The target, a bacterial cupin domain-containing protein: MFFYNRHELPSKEVLPGIMLRSVYVKNTMMTFFDIQPGRRIPPHKHPHEQISYLVKGSMNMTVGGETRAMKEGDIAVIPPNVEHSVEVGVEPVFALDAWYPVREDYILDKRQQ

The starting nanobody: EVQLVESGGGLVQAGGSLRLSCAASGSSVSTAAVGWYRQAPGKQRVVVASINQFGILYYSNSVKGRFTISRDNAKNTVYLQMNSLKPEDTAVYYCWLRGIFGPTYWGQGTQVTVSS

Here is the predicted structure of the unmutated complex.
Amino acid sequence: MFFYNRHELPSKEVLPGIMLRSVYVKNTMMTFFDIQPGRRIPPHKHPHEQISYLVKGSMNMTVGGETRAMKEGDIAVIPPNVEHSVEVGVEPVFALDAWYPVREDYILDKRQQ
Amino acid sequence: EVQLVESGGGLVQAGGSLRLSCAASGSSVSTAAVGWYRQAPGKQRVVVASINQFGILYYSNSVKGRFTISRDNAKNTVYLQMNSLKPEDTAVYYCWLRGIFGPTYWGQGTQVTVSS
């Protein structure tokens, strides 16, 4: 199946107030995060490359010890194994992320290739 | 601190079976993604199989239908049942554990050698 609508993808609440959807091909993944106000993603890192695009809302993001107030349209690039974290303020956030290689732990729908 | 200890590797003839075990401490296998990667000599470490924190299984195409991943939450242990083994399955097999936003922890690896 080649065509999807993000609202019809399976979703999981991965932490309280943080919803994940994903779609992937062989080596590439895109994720869709909906984050309620006041939520935090604690400092973490992974070997996967990540590009995060803030579609709606605002959040403080820390990457490699550098913190930025992100607004709509802002992009964070996260090299492999660079620590990062997120703090969402008073508005809900919608962000999409691109990944290489596929985050196998973020697969929610086995029907995809 | 999180520790992963693999066991069950060894030498086996083609067509044979092995069962790998990965005992975890310092974190729970029931609340994390867990799985196996393997690394053949001179090659990159590649995914074999995983169970994510939502219970969704993933198998690489090269092992699908032959390998089965499972976990025993009471023993905090992850297993890889490897059937119909082939010489190309020869590798060091690494257990891993990763929280949804946490780092990846790796075991030290266990050697699997499949002879023809």

The site is mostly loop. The nanobody's CDR3 reaches a hydrophobic patch around target V14, L15 and I41, beside H44 and K45, while CDR2 lies along target E104 to K110. Both chains are numbered sequentially, without an antibody scheme. All structures and outcomes here are predictions, with no affinity measurements behind them. Each step makes swaps in the reference, the best binder so far.

## Step 1: positions 56 and 100

With I to M at positions 56 and 100, the variant is expected to bind more weakly than the reference. M56 keeps its neighbours and adds target D109, but M100 loses target L15. Branched isoleucine may fit that patch better, though the swaps cannot be separated. Neither is kept.

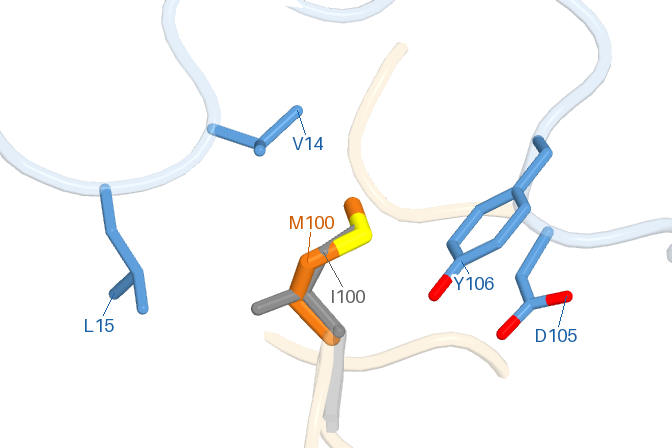
I to M at position 100, old side chain gray and new orange, with target V14, L15 and Y106 in blue. Here and below, any dashes link polar atoms that lie close in one sampled model; a bond that most other predictions lack is treated as absent in the text.

## Step 2: positions 56 and 103

I to M at position 56 with P to D at position 103 makes the modelled binder stick far less tightly. I56 lies against target I107, L108 and K110, while P103 only grazes target K45. The variant cannot be placed reliably, so the cause is unclear, and the reference stands.

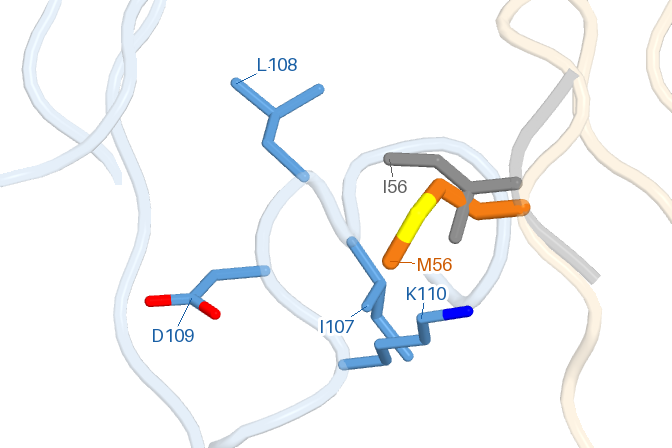
I to M at position 56, beside target I107, L108, D109 and K110.

## Step 3: positions 53 and 101

Versus the reference, Q to D at position 53 with F to Y at position 101 is predicted to bind far worse. No dependable complex emerges. F101 normally sits among target V14, L15, F33 and I41, where a hydroxyl may be costly to bury. D53 could also repel target D105.

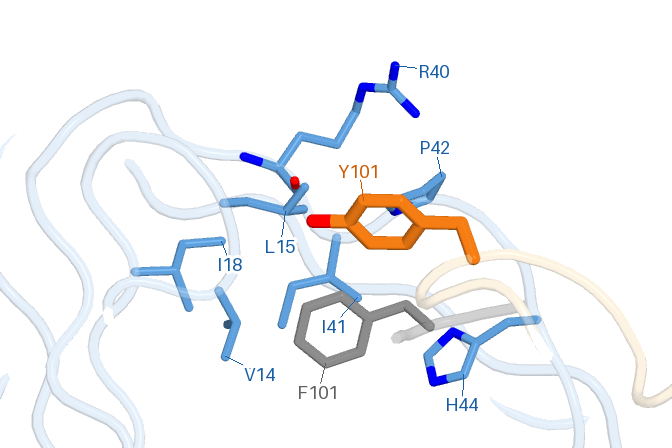
F to Y at position 101, overlaid on the reference pose among target V14, L15, I41 and H44.

## Step 4: positions 52 and 98

For N to T at position 52 with R to W at position 98, the computed interface is far weaker and its geometry uncertain. In the reference, N52 hydrogen-bonds to the target backbone and R98 forms salt bridges with target E104 and D105. Tryptophan has no charge to offer these acids, a plausible part of the loss.

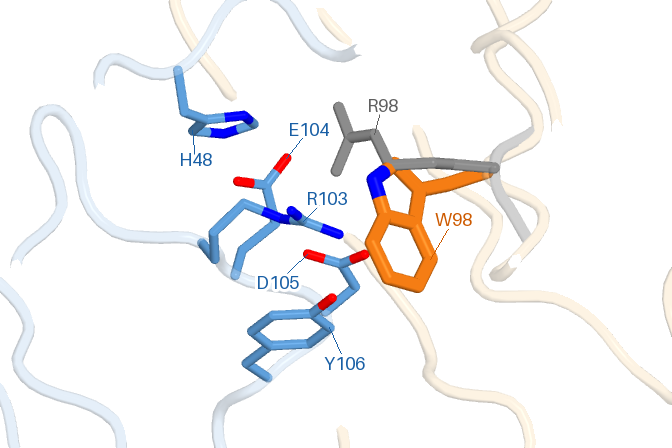
R to W at position 98, overlaid on the reference pose near target R103, E104 and D105.

## Step 5: positions 54 and 57

F to P at position 54 with L to I at position 57 is expected to weaken binding greatly. The variant has no clear docking. F54 rests on target K12, V14 and L108, whereas L57 hardly meets target K110. Proline removes the aromatic face and may distort CDR2.

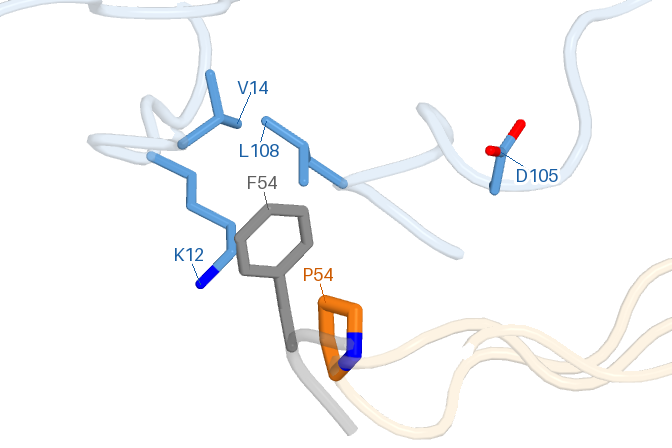
F to P at position 54, with target K12, V14 and L108.

## Step 6: positions 57 and 58

L to K at position 57 and Y to Q at position 58 greatly loosen the predicted grip, leaving the pose unresolved. Glutamine gives up the ring that covers target E104 and I107, and lysine brings a like charge toward target K110. Either could contribute.

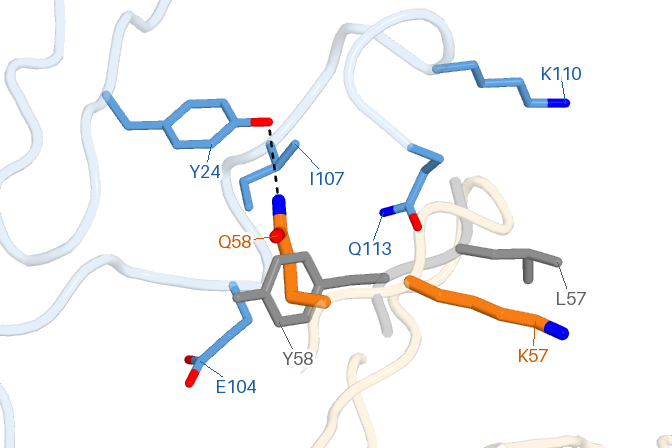
L to K at position 57 and Y to Q at position 58, near target E104, I107 and K110.

## Step 7: positions 99 and 104

Against the reference, G to R at position 99 with T to D at position 104 binds worse in the model. Neither new residue steadily touches the target, although T104 had brushed target K45 and P47. Binder R98 loses its salt bridge to target E104, and binder I100 its backbone hydrogen bond to target Y106, suggesting a shifted CDR3. The starting design remains the reference.

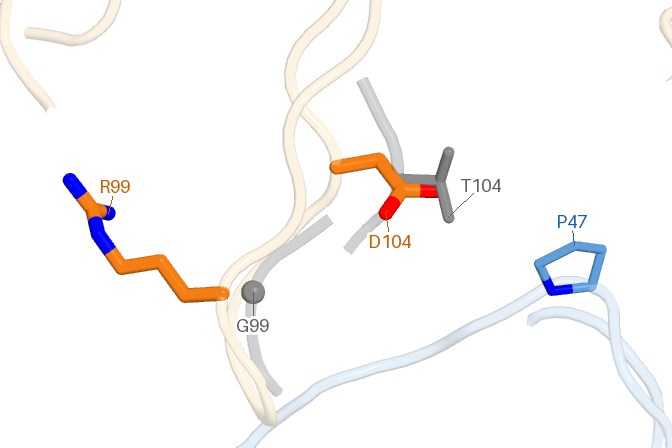
G to R at position 99 and T to D at position 104, with target P47.

## Step 8: positions 56 and 101

With I to Q at position 56 and F to H at position 101, the predicted interface is much poorer. Both put polar groups against greasy surfaces, around target I107 and L15 respectively. Lost hydrophobic packing is a reasonable guess, but there is no trustworthy pose to check.

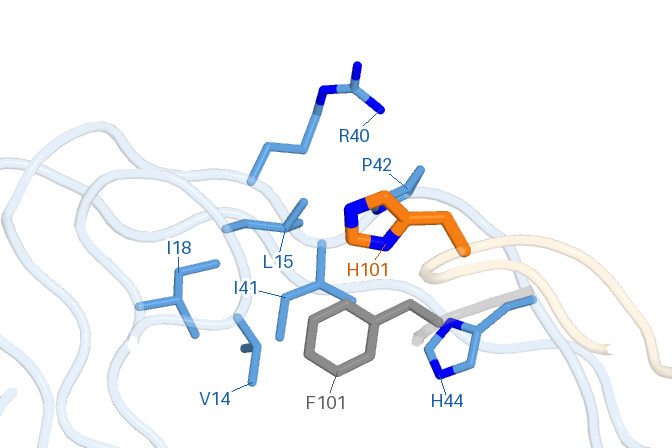
F to H at position 101, overlaid on the reference pose among target V14, L15, I41 and H44.

## Step 9: positions 102 and 103

G to T at position 102 with P to D at position 103 is expected to bind more strongly than the reference. T102, like the glycine, only skims target H44 and K45. D103, however, turns proline's glancing contact with target K45 into packing, a salt bridge and a hydrogen bond to its backbone.

That pairing is the likeliest explanation, although the same aspartate appears in the much weaker variant of step 2, so its company apparently matters. Both swaps carry forward.

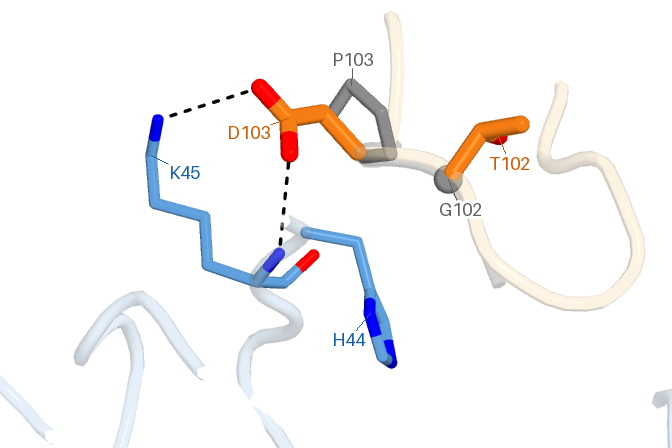
G to T at position 102 and P to D at position 103, beside target H44 and K45.

## Step 10: positions 54 and 101

F to Y at position 54 with F to G at position 101 leaves the modelled binder far less tightly attached, in no definite orientation. Glycine removes the ring that fills the hydrophobic patch, now including target I18 and P42. That probably outweighs the added hydroxyl at position 54.

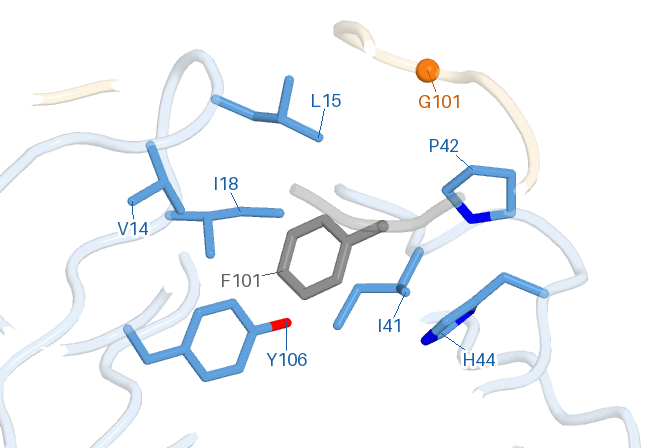
F to G at position 101, overlaid on the reference pose among target L15, I18, I41 and P42.

## Step 11: positions 50 and 52

Versus the reference, S to A at position 50 with N to S at position 52 is predicted to bind better. A50 settles against target E104, which serine scarcely touched. S52 gives up the hydrogen bond to the target D105 backbone but keeps the one to I107.

Binder Q53 now bonds backbone to backbone with target D105, and binder F54 reaches target L20 and Y106. Smaller side chains may let CDR2 sit closer. This becomes the reference.

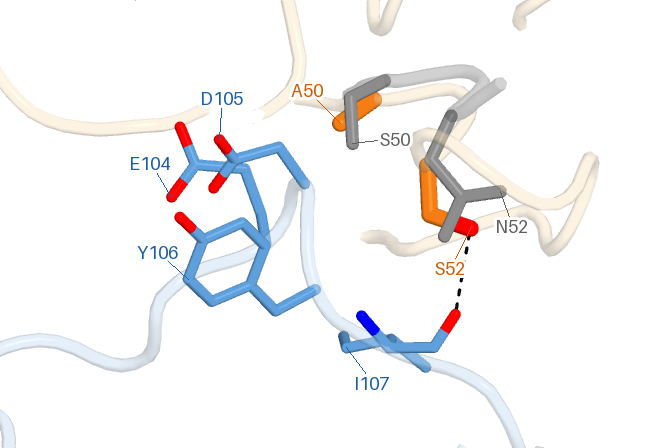
S to A at position 50 and N to S at position 52, along target E104 to I107.

## Step 12: positions 101 and 104

For F to Y at position 101 with T to G at position 104, the computed interface binds far worse and has no settled arrangement. Glycine may loosen CDR3, but tyrosine also featured in step 3, which strengthens the suspicion that the patch around target L15 dislikes a hydroxyl.

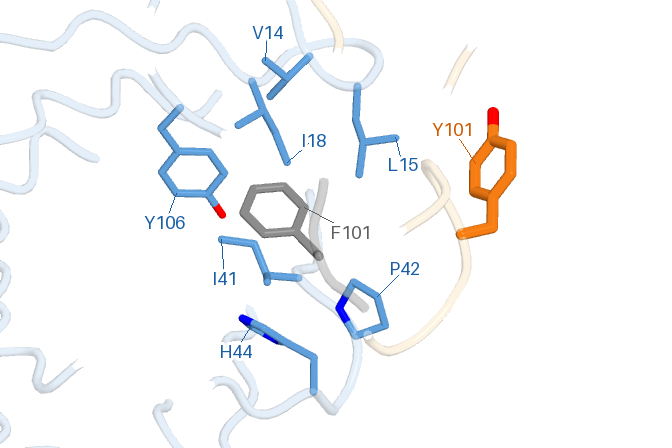
F to Y at position 101, overlaid on the reference pose near target L15, I41, H44 and Y106.

## Step 13: positions 98 and 103

R to D at position 98 with D to G at position 103 is expected to give much weaker binding. The variant cannot be positioned with confidence, but the chemistry is suggestive: an acid would face target E104 and D105, and target K45 would lose its salt-bridge partner.

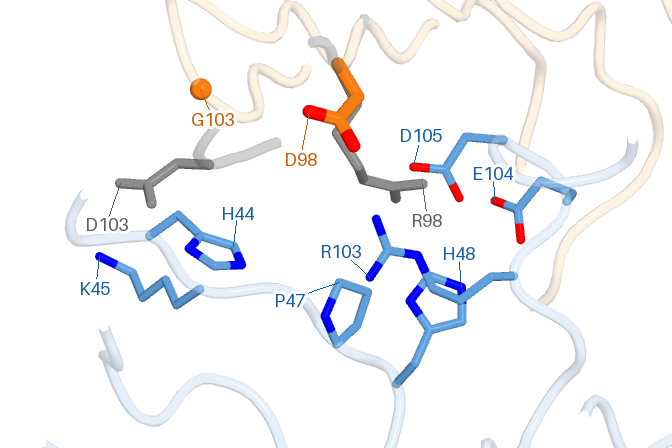
R to D at position 98 and D to G at position 103, overlaid on the reference pose with target K45, E104 and D105.

## Step 14: positions 54 and 58

F to W at position 54 and Y to Q at position 58 make the predicted hold far looser. W54, though larger, loses target L20 and Y106, while Q58 keeps target I107 but leaves E104. The hydrogen bonds from binder S52 and Q53 also go, as though CDR2 no longer seats closely.

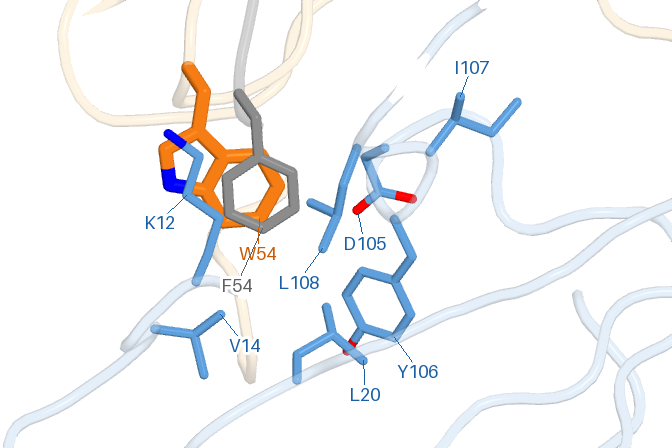
F to W at position 54, among target K12, V14, L20, Y106 and L108.

## Step 15: positions 100 and 103

Compared with the reference, I to V at position 100 with D to Q at position 103 binds far worse in the model. The shorter valine keeps its backbone hydrogen bond but stops packing against target L15 and Y106. Neutral Q103 merely brushes target K45, without the salt bridge or hydrogen bond. Both swaps look conservative, yet each removes specific contacts.

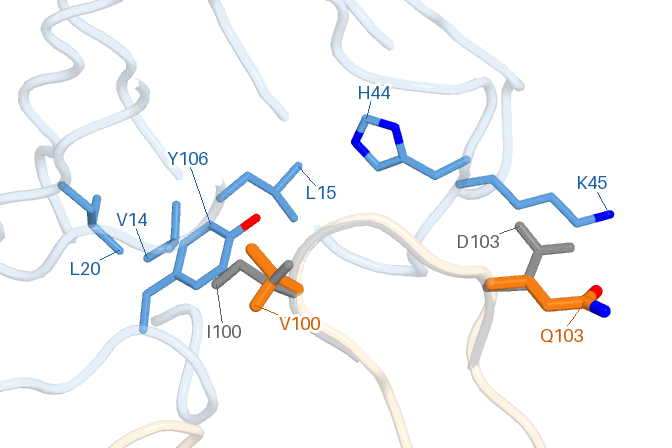
I to V at position 100 and D to Q at position 103, with target L15, K45 and Y106.

## Step 16: positions 52 and 54

With S to H at position 52 and F to V at position 54, the predicted interface is much weaker and poorly defined. Histidine may crowd target D105 and I107, where serine fits, and valine probably cannot span the surface that F54 covers. The reference is still that of step 11.

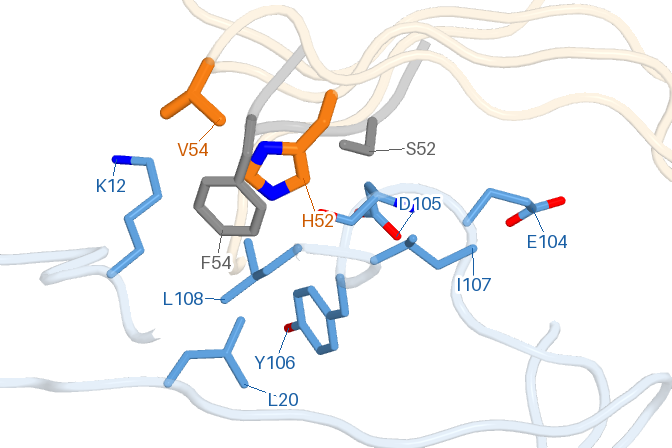
S to H at position 52 and F to V at position 54, near target K12, D105, I107 and L108.

## Step 17: positions 29 and 33

V to I at position 29 with A to S at position 33, both in CDR1, is expected to strengthen binding. The contacts do not explain why. Position 29 has no steady target contact before or after, S33 touches target D105 less than alanine did, and binder S52 and Q53 lose their hydrogen bonds. Both swaps are kept.

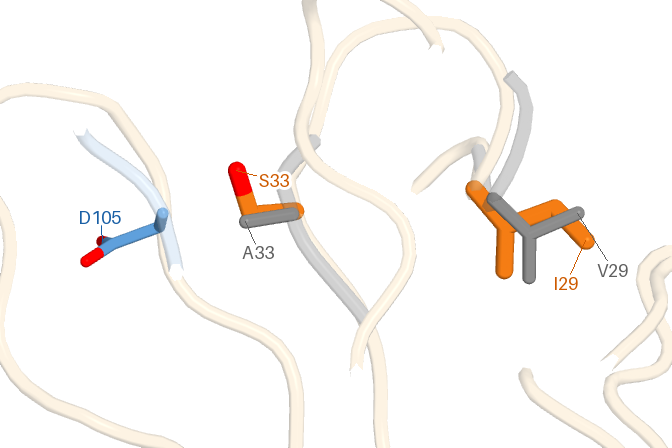
V to I at position 29 and A to S at position 33, with target D105.

## Step 18: positions 52 and 98

S to Q at position 52 with R to Y at position 98 makes the modelled binder stick far less tightly, with no reliable placement. As in step 4, an aromatic ring cannot replace arginine's salt bridges to target E104 and D105. Glutamine may also be too long where serine rests on target D105.

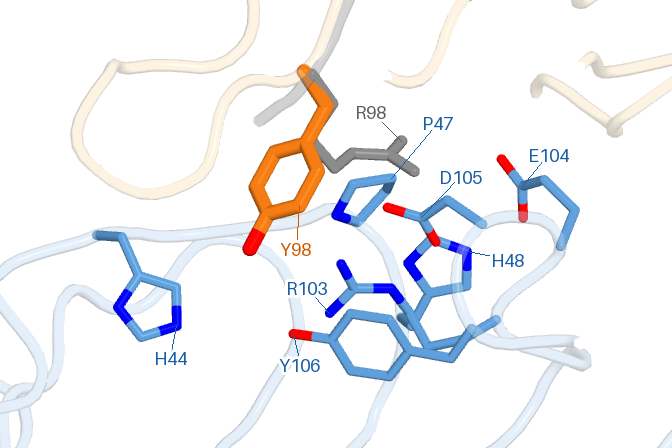
R to Y at position 98, overlaid on the reference pose near target R103, E104 and D105.

## The final design and what the target wants

The best design combines the swaps of steps 9, 11 and 17, and is predicted to bind far better than the start, with a confidently modelled interface.

Its sequence: EVQLVESGGGLVQAGGSLRLSCAASGSSISTASVGWYRQAPGKQRVVVAAISQFGILYYSNSVKGRFTISRDNAKNTVYLQMNSLKPEDTAVYYCWLRGIFTDTYWGQGTQVTVSS

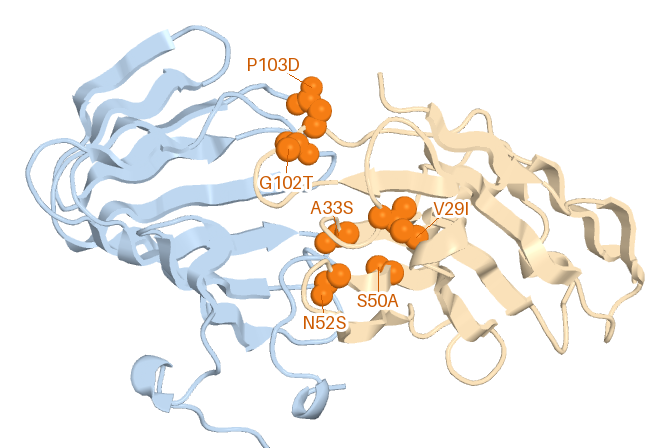
The final complex, target pale blue and binder pale orange, with side chains that differ from the start as orange spheres.

The predictions favor a hydrophobic CDR3 tip flanked by complementary charges. Binder I100 and F101 cover the patch around target V14 and L15, binder R98 pairs with target E104 and D105, and binder D103, introduced alongside T102, pairs with target K45.

In CDR2 they favor small residues at positions 50 and 52, with F54, I56 and Y58 supplying broad packing around target I107 and L108. Framework Y37 and V47 join binder W96 in surrounding target E104. Binder I29 and S33 are favored as a pair, for no evident structural reason.

Since every swap comes with a partner, the cautions are inferences: avoid polarity or a missing ring at binder position 101, replacing isoleucine at 100, removing the charges at 98 and 103, adding bulk at 52, and disturbing the packing at 54, 56 and 58.